Researcher: The target is a U-box domain-containing protein from Emiliania huxleyi.

Target sequence: ERPTEHICPISLQRMIEPVIAADGRTYERTAIQEWFFRGRLDSPCTREQMPHRELVPNHALRVLIRDWAQ

Starting nanobody, numbered sequentially along its chain: QVQLQESGGGLVQTGGSLRLSCKASGRTSIIGVVAWSRQAPGKQREFVASIILIDGMAYYSGSVKGRFTVSRDNAKETVYLQMNDLKPEDSAVYYCAAARNMLDLLDSDGPVYWGRGTQVTVSS

Backbone model:
Amino acid sequence: ERPTEHICPISLQRMIEPVIAADGRTYERTAIQEWFFRGRLDSPCTREQMPHRELVPNHALRVLIRDWAQ
Amino acid sequence: QVQLQESGGGLVQTGGSLRLSCKASGRTSIIGVVAWSRQAPGKQREFVASIILIDGMAYYSGSVKGRFTVSRDNAKETVYLQMNDLKPEDSAVYYCAAARNMLDLLDSDGPVYWGRGTQVTVSS
Repeated sequence: ERPTEHICPISLQRMIEPVIAADGRTYERTAIQEWFFRGRLDSPCTREQMPHRELVPNHALRVLIRDWAQ
Repeated sequence: QVQLQESGGGLVQTGGSLRLSCKASGRTSIIGVVAWSRQAPGKQREFVASIILIDGMAYYSGSVKGRFTVSRDNAKETVYLQMNDLKPEDSAVYYCAAARNMLDLLDSDGPVYWGRGTQVTVSS
């Protein structure tokens, strides 16, 4: 069974490009970008406001997701 | 179509506990996330907690973190909200909502299914 950390909390699908948001959580890049596009700056998980919308690639998780044996 | 039915609300003293249930019926295979929200008189509806059904990962608002726990029983198609250490400010109508994903929960035009709500009243 795929680890829960590989699943985007927004899209509920396996992440291809995991990025870290200002709430310290990792999302699929396109999913968190859509969240922002809809005018939201709050955390998808906690609904607390985030200080910014910058996203940082989560390279370590991307490797783990890509290399997962199924 | 999906129908949701909340239950478990009631009157409880400060410091007490209640467990709410949200039972889903109908075409439940399309549901990926269930969220609890609440609305007190004169206030905006606010997020309480959510749970992703496939993996059970749960998320909480800051106001309830550490006191509330959301869980699921997929065989019974039911999501629970265990509320401990209740405070008067927790008094509200609690609603469950279900959607395919977190983005659909935001979308006023998207397929979000709501329950009718259950009243929780915490006496001081």

Modeller: Every structure and binding outcome here comes from prediction, with nothing measured.

Researcher: The binder's D107, in CDR3, only grazes target R38. What does D107V do?

Modeller: Predicted affinity falls, so the starting design remains the baseline. The mutant cannot be placed reliably on the target. Aspartate may help by offering a negative charge near that arginine, which valine cannot do.

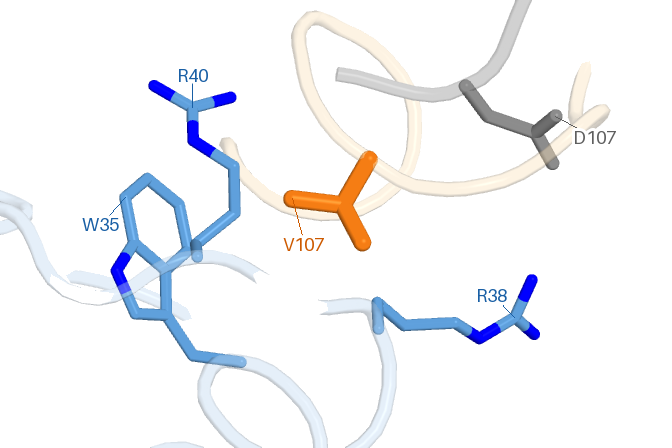
D107V beside target W35, R38 and R40, with the old side chain gray, the new one orange and target residues blue. Each close-up shows one of several predicted models, with close polar atoms joined by dashes; a bond that most other predictions lack is treated as absent in the text.

Researcher: Binder L103 rests against target I10, E34, W35 and R38, and its backbone hydrogen-bonds to R38. What about L103W?

Modeller: It is expected to be a much weaker binder and is dropped. No dependable pose emerges. Tryptophan's rigid double ring is probably too large for the space leucine occupies beside the target helix.

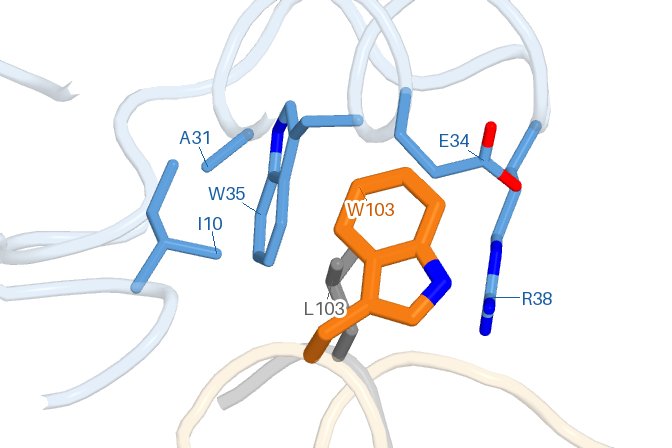
L103W laid onto the earlier design's pose, with target I10, A31, E34, W35 and R38.

Researcher: And P111G, at a CDR3 proline with no lasting target contact?

Modeller: This mutant is more likely to bind, by the model, and becomes the baseline. Glycine makes no steady contact either, so the contacts don't explain the gain. Removing proline's backbone constraint may let the loop settle more comfortably.

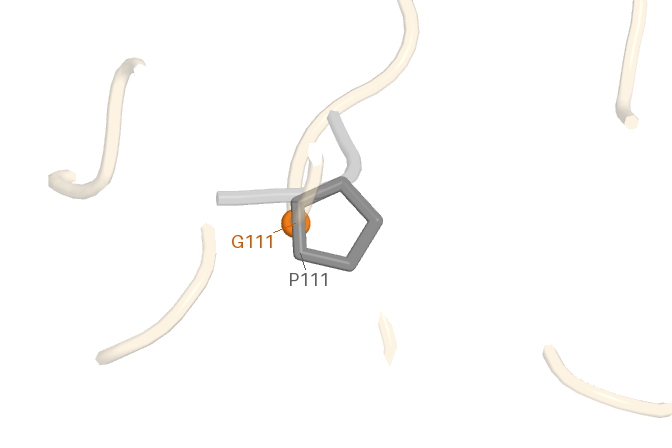
P111G, with no target residue near enough to draw.

Researcher: How does R100P/L103Y/L106H fare? Binder R100 brushes target L12, L103 sits against target I10 and the helix, and L106 meets target W35 and R40.

Modeller: Predicted affinity falls sharply, and the baseline stands. There is no trustworthy pose. Two leucines give way to more polar rings while proline restricts the backbone, and any of these could be responsible.

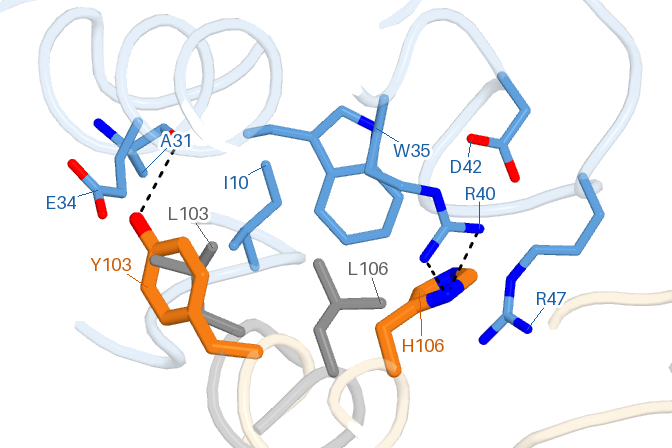
L103Y and L106H among target I10, A31, E34, W35, R40, D42 and R47.

Researcher: In CDR2, Y59 lies against target C45. What happens with Y59M?

Modeller: The model rates it less likely to bind, so tyrosine stays. Methionine still reaches target C45, but a flexible chain may cover this surface less well than a flat ring.

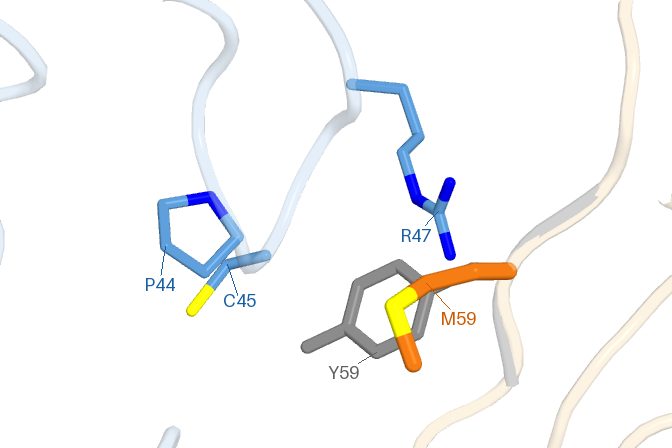
Y59M, with the old binder laid onto the new pose, near target P44, C45 and R47.

Researcher: Binder M102 touches target I10, and their backbones share a hydrogen bond. What of M102L?

Modeller: A weaker binder is expected, and methionine is retained. Leucine keeps both interactions and adds target P9 and P44, so the contacts don't account for the decline. Touching more residues need not mean fitting better.

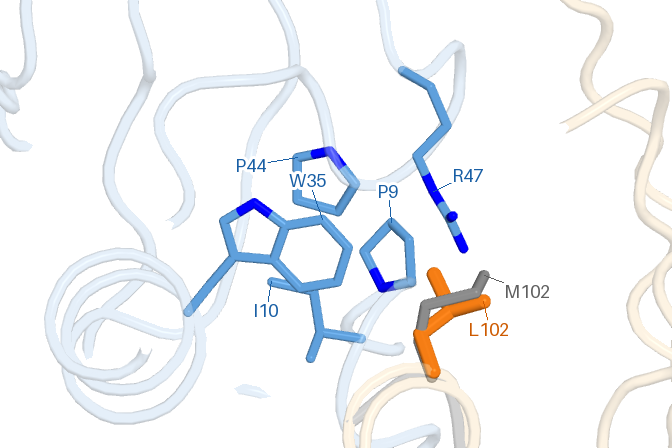
M102L with target P9, I10, W35, P44 and R47.

Researcher: Take L103R/L106F/D107N. Both binder leucines lean on target W35, among other residues, while the aspartate skims target R38.

Modeller: It is far less likely to bind, by the model, and is set aside. Its placement is uncertain. Putting a charge beside hydrophobic target I10 and W35 could be costly, though the added ring and lost acid may also matter.

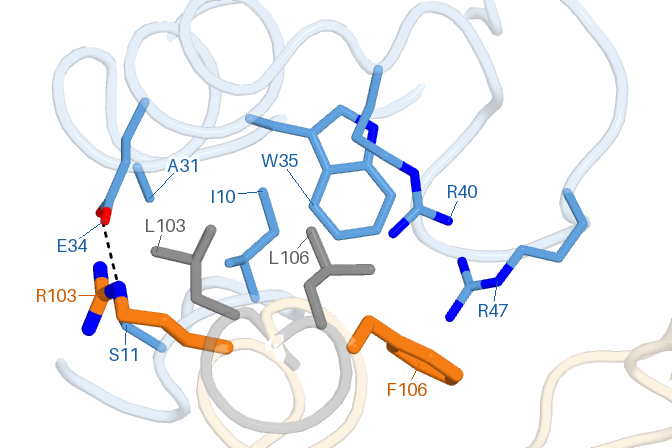
L103R and L106F amid target I10, S11, A31, E34, W35, R40 and R47.

Researcher: CDR2's D55 contacts target T4. What does D55N change?

Modeller: Predicted affinity rises, and D55N joins P111G in the baseline. Asparagine stays against target T4, which binder M57 now also reaches, and binder Y59 gains target P9. A neutral amide may be easier to shield from water than a charged acid, letting CDR2 sit closer.

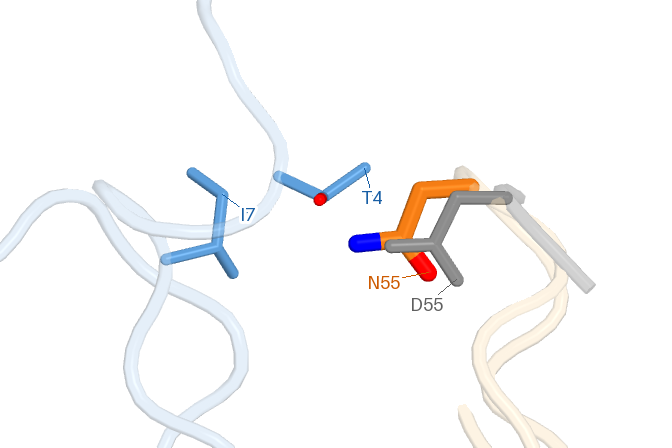
D55N next to target T4 and I7.

Researcher: On this baseline, binder M102 has the same contact and backbone bond with target I10. How does M102L do here?

Modeller: Again predicted affinity falls, and the substitution is left out. Leucine holds target I10 and picks up P9 and P44 as before, so the CDR2 change seems to have little bearing on this position.

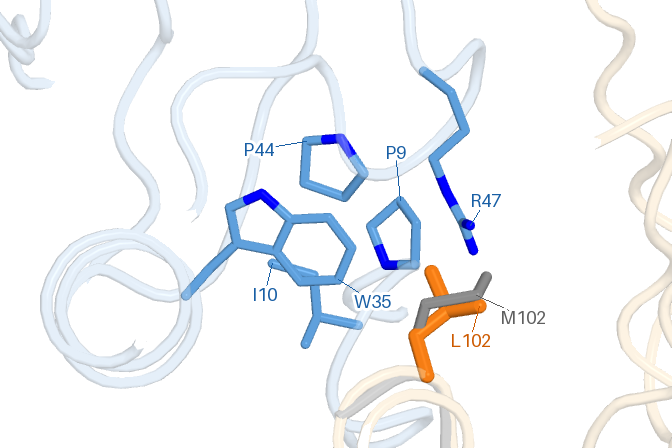
M102L surrounded by target P9, I10, W35, P44 and R47.

Researcher: What about S108P, where the CDR3 serine has no consistent contact with the target?

Modeller: Predicted affinity is about unchanged, and the baseline keeps serine. Proline forms no steady contact either. This part of the loop apparently tolerates a stiffer backbone without profiting from it.

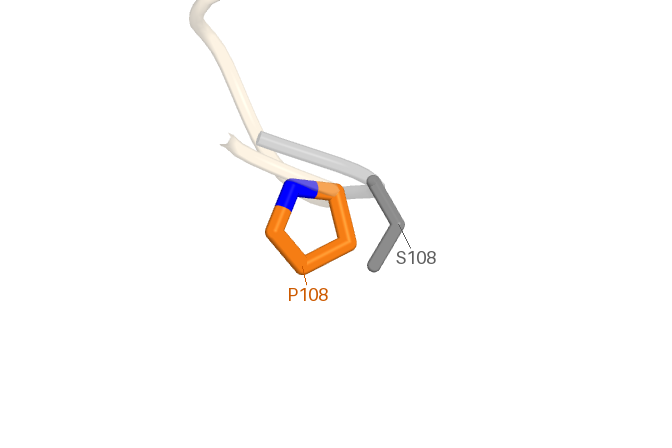
S108P, with no target residue within drawing range.

Researcher: Consider G32T/N55R/L103F. Binder G32 grazes target L12, N55 meets target T4, and L103 nestles against target I10 and the helix.

Modeller: Expect a much weaker binder, so none is kept. Binder T32 still only grazes L12. Binder R55 forms a salt bridge with target E1, bonds to the R2 backbone and touches I7, while the binder's G62 backbone bonds to target E48. However, binder F103 loses the backbone bond to target R38, N101 leaves target S11 and L12, and M102 loses its bond to target I10. The peripheral gains probably cannot offset a loosened CDR3.

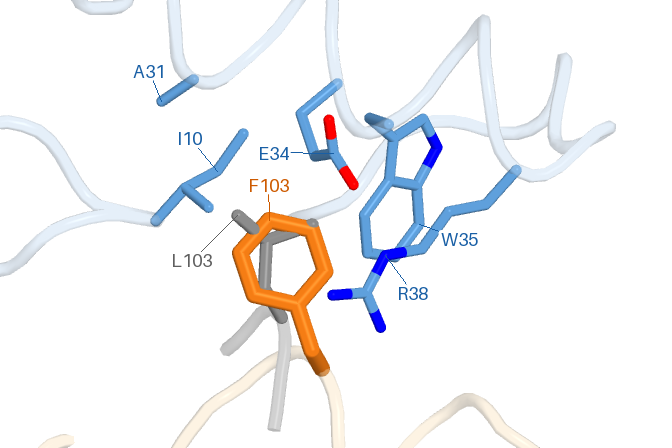
L103F with target I10, A31, E34, W35 and R38.

Researcher: And L103F alone, replacing the leucine that contacts target I10, E34, W35 and R38?

Modeller: Predicted affinity falls steeply, so leucine stays. Phenylalanine keeps those neighbours and adds target A31, and the bond from binder G62 to target E48 reappears. The backbone bond to target R38 is again missing, suggesting that the ring's bulk shifts the loop.

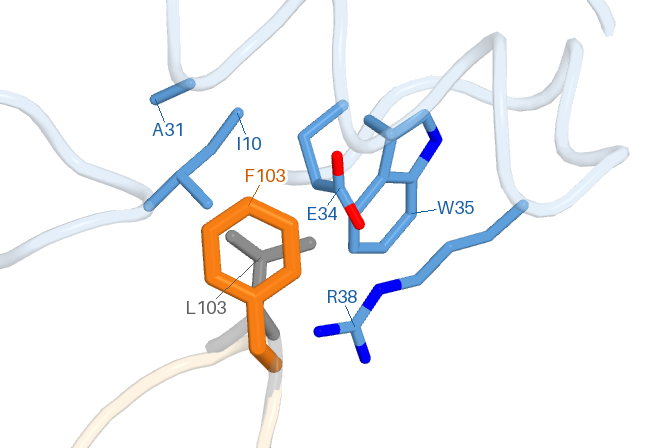
L103F against target I10, A31, E34, W35 and R38.

Researcher: What comes of V33I/I54F/M102L? Binder V33 brushes target L12, I54 has no steady partner, and M102 holds target I10.

Modeller: By the model, it is about as likely to bind as the baseline, which stays. Binder I33 remains marginal at target L12, F54 reaches target I7, and L102 keeps the backbone bond while touching target I10, W35 and P44. Since M102L alone is unfavourable, one or both companions may compensate.

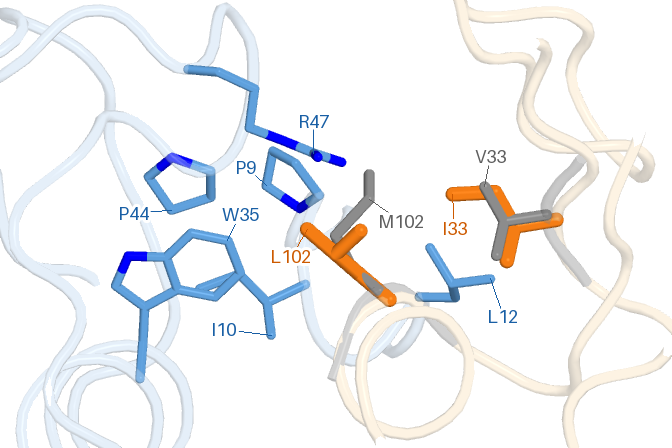
M102L and V33I near target P9, I10, L12, W35, P44 and R47.

Researcher: How about N55Q/R100M/L103D? The old residues respectively touch target T4, skim L12, and lie against I10 and the helix.

Modeller: The model makes binding much less likely, and the mutant is discarded. It yields no reliable pose. Aspartate seems poorly suited to hydrophobic neighbours and acidic target E34, although its effect isn't isolated.

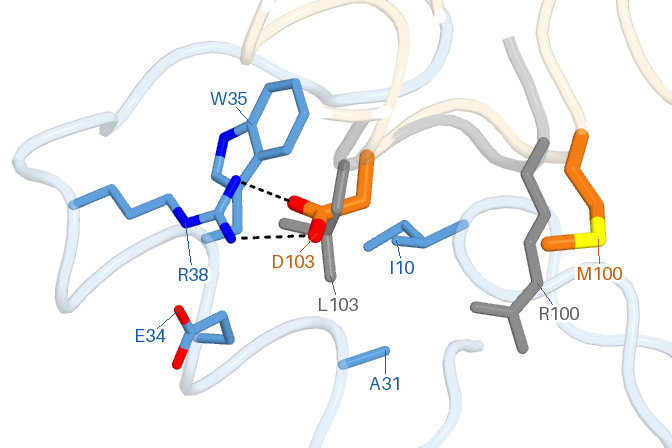
L103D and R100M with target I10, A31, E34, W35 and R38.

Researcher: CDR1's G32 is at the fringe of target L12. What does G32F give?

Modeller: It is expected to be a weaker binder, so glycine remains. The ring hardly engages target L12, and the contacts offer no clear cause. The loop may prefer glycine's small size or flexibility.

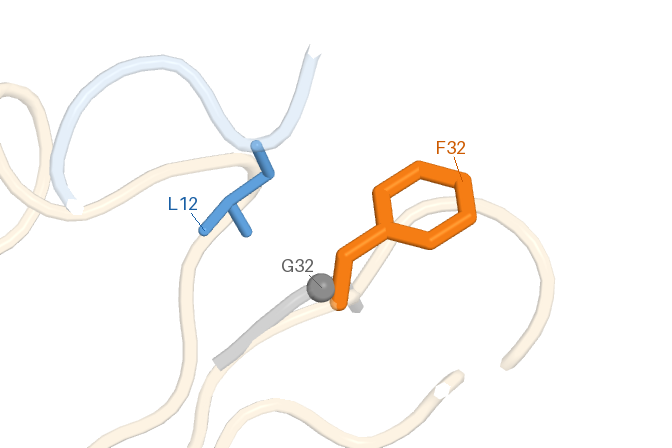
G32F beside target L12.

Researcher: What about V33I/A99M/M102L? Binder V33 lightly touches target L12, A99 has no stable contact, and M102 sits on target I10 with its backbone bond.

Modeller: Predicted affinity rises, and all three enter the baseline. Binder I33 now rests on target L12, and L102 keeps the bond while contacting target I10 and P44. Binder L105 gains target W35 as L103 releases it, and binder L106 gains target E34 and takes over L103's backbone bond to target R38. Binder M57 leaves target T4. The new M99 has no steady target contact but might reshape CDR3 from within, though no single substitution can take the credit.

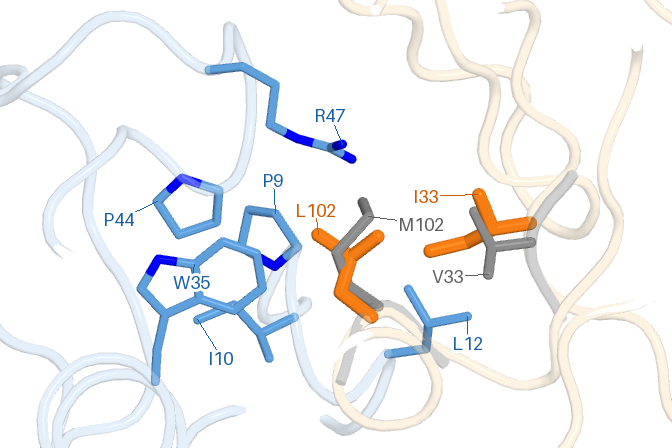
M102L and V33I among target P9, I10, L12, W35, P44 and R47.

Researcher: Binder L106 now contacts target E34, W35, R38 and R40, while G32 and D107 graze target L12 and R38 respectively. How does G32R/L106Y/D107Y fare?

Modeller: A far weaker binder is expected, and the baseline holds. Binder R32 settles against target L12, and Y107 only skims target E34 and R38. Binder Y106 hydrogen-bonds to target R40 but loses E34 and the backbone bond to R38. That poorer hold on the helix may contribute, as may the lost acid.

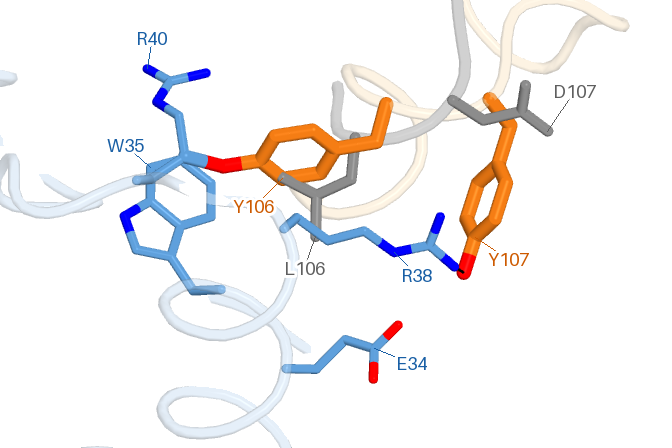
L106Y and D107Y facing target E34, W35, R38 and R40.

Researcher: And R100K, where the binder's arginine just brushes target L12?

Modeller: Predicted affinity holds roughly level, so arginine is kept. Lysine makes the same glancing contact, and either long, positive side chain seems to serve.

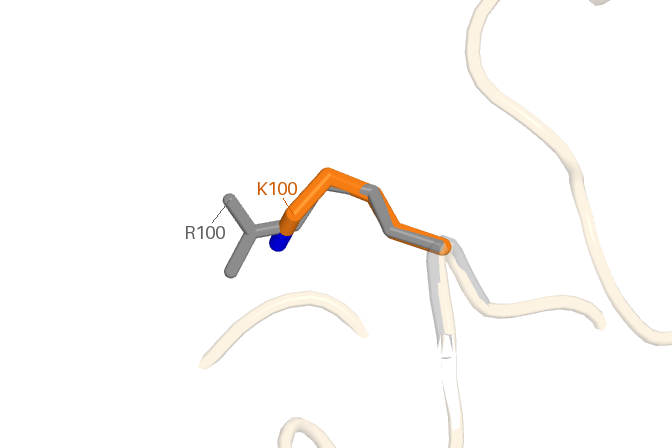
R100K, with no target residue close enough to show.

Researcher: What does N55D/N101F/L102W do? Binder N55 touches target T4, N101 meets target S11 and L12, and L102 contacts target I10 and P44, bonding to the I10 backbone.

Modeller: It is much less likely to bind, by the model, and is not adopted. No convincing pose forms. Two large rings may crowd the target loop, and the mutant also reverses the favourable D55N.

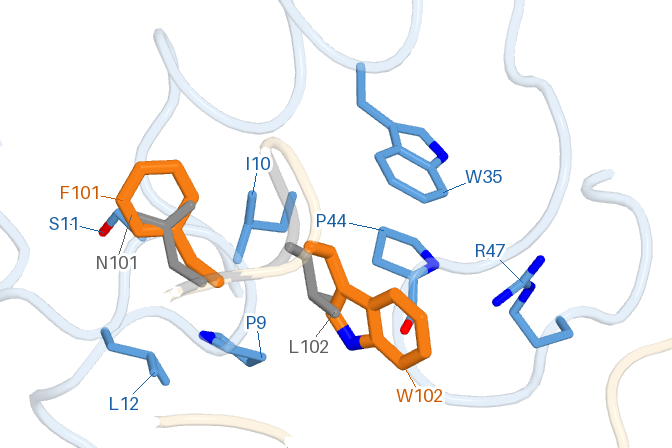
L102W and N101F with target P9, I10, S11, L12, W35, P44 and R47.

Researcher: Which design comes out best overall?

Modeller: The one carrying V33I/D55N/A99M/M102L/P111G. It is expected to be a much stronger binder than the start, and its interface is predicted with confidence.

Final sequence: QVQLQESGGGLVQTGGSLRLSCKASGRTSIIGIVAWSRQAPGKQREFVASIILINGMAYYSGSVKGRFTVSRDNAKETVYLQMNDLKPEDSAVYYCAAMRNLLDLLDSDGGVYWGRGTQVTVSS

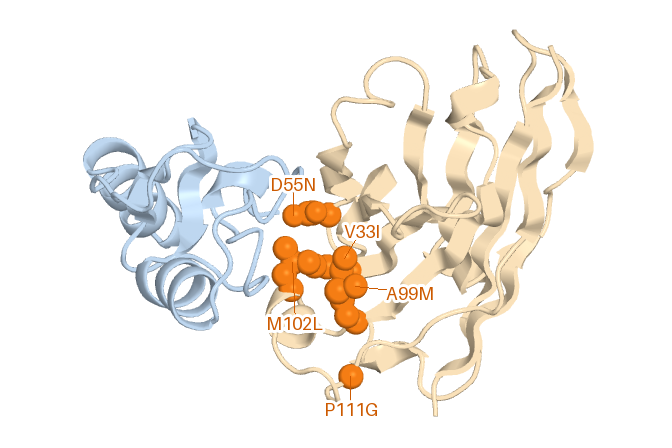
The whole final complex, with the target pale blue, the binder pale orange and side chains that differ from the start as orange spheres.

Researcher: So what does this target want from a binder?

Modeller: The predictions favour aliphatic CDR3 side chains over target I10 and W35. Binder L103 covers target I10 and E34, L105 meets target W35, and L106 spans the helix and target R40. Backbone hydrogen bonds tie binder L102 to target I10 and binder L106 to target R38. Leucine at 102 is favoured only alongside V33I and A99M.

Around that core, binder I33, I52 and N101 gather at target L12, and framework F47 covers target T46 and R47. In the binder, the model prefers neutral asparagine at 55, tyrosine at 59 against target P9, R25 and C45, aspartate at 107, and glycine at 32 and 111.

Above all, the predictions argue against aromatic rings at binder position 103. Charges there, and rings at 101, 102 or 106, also fare badly, though only combined substitutions support those warnings.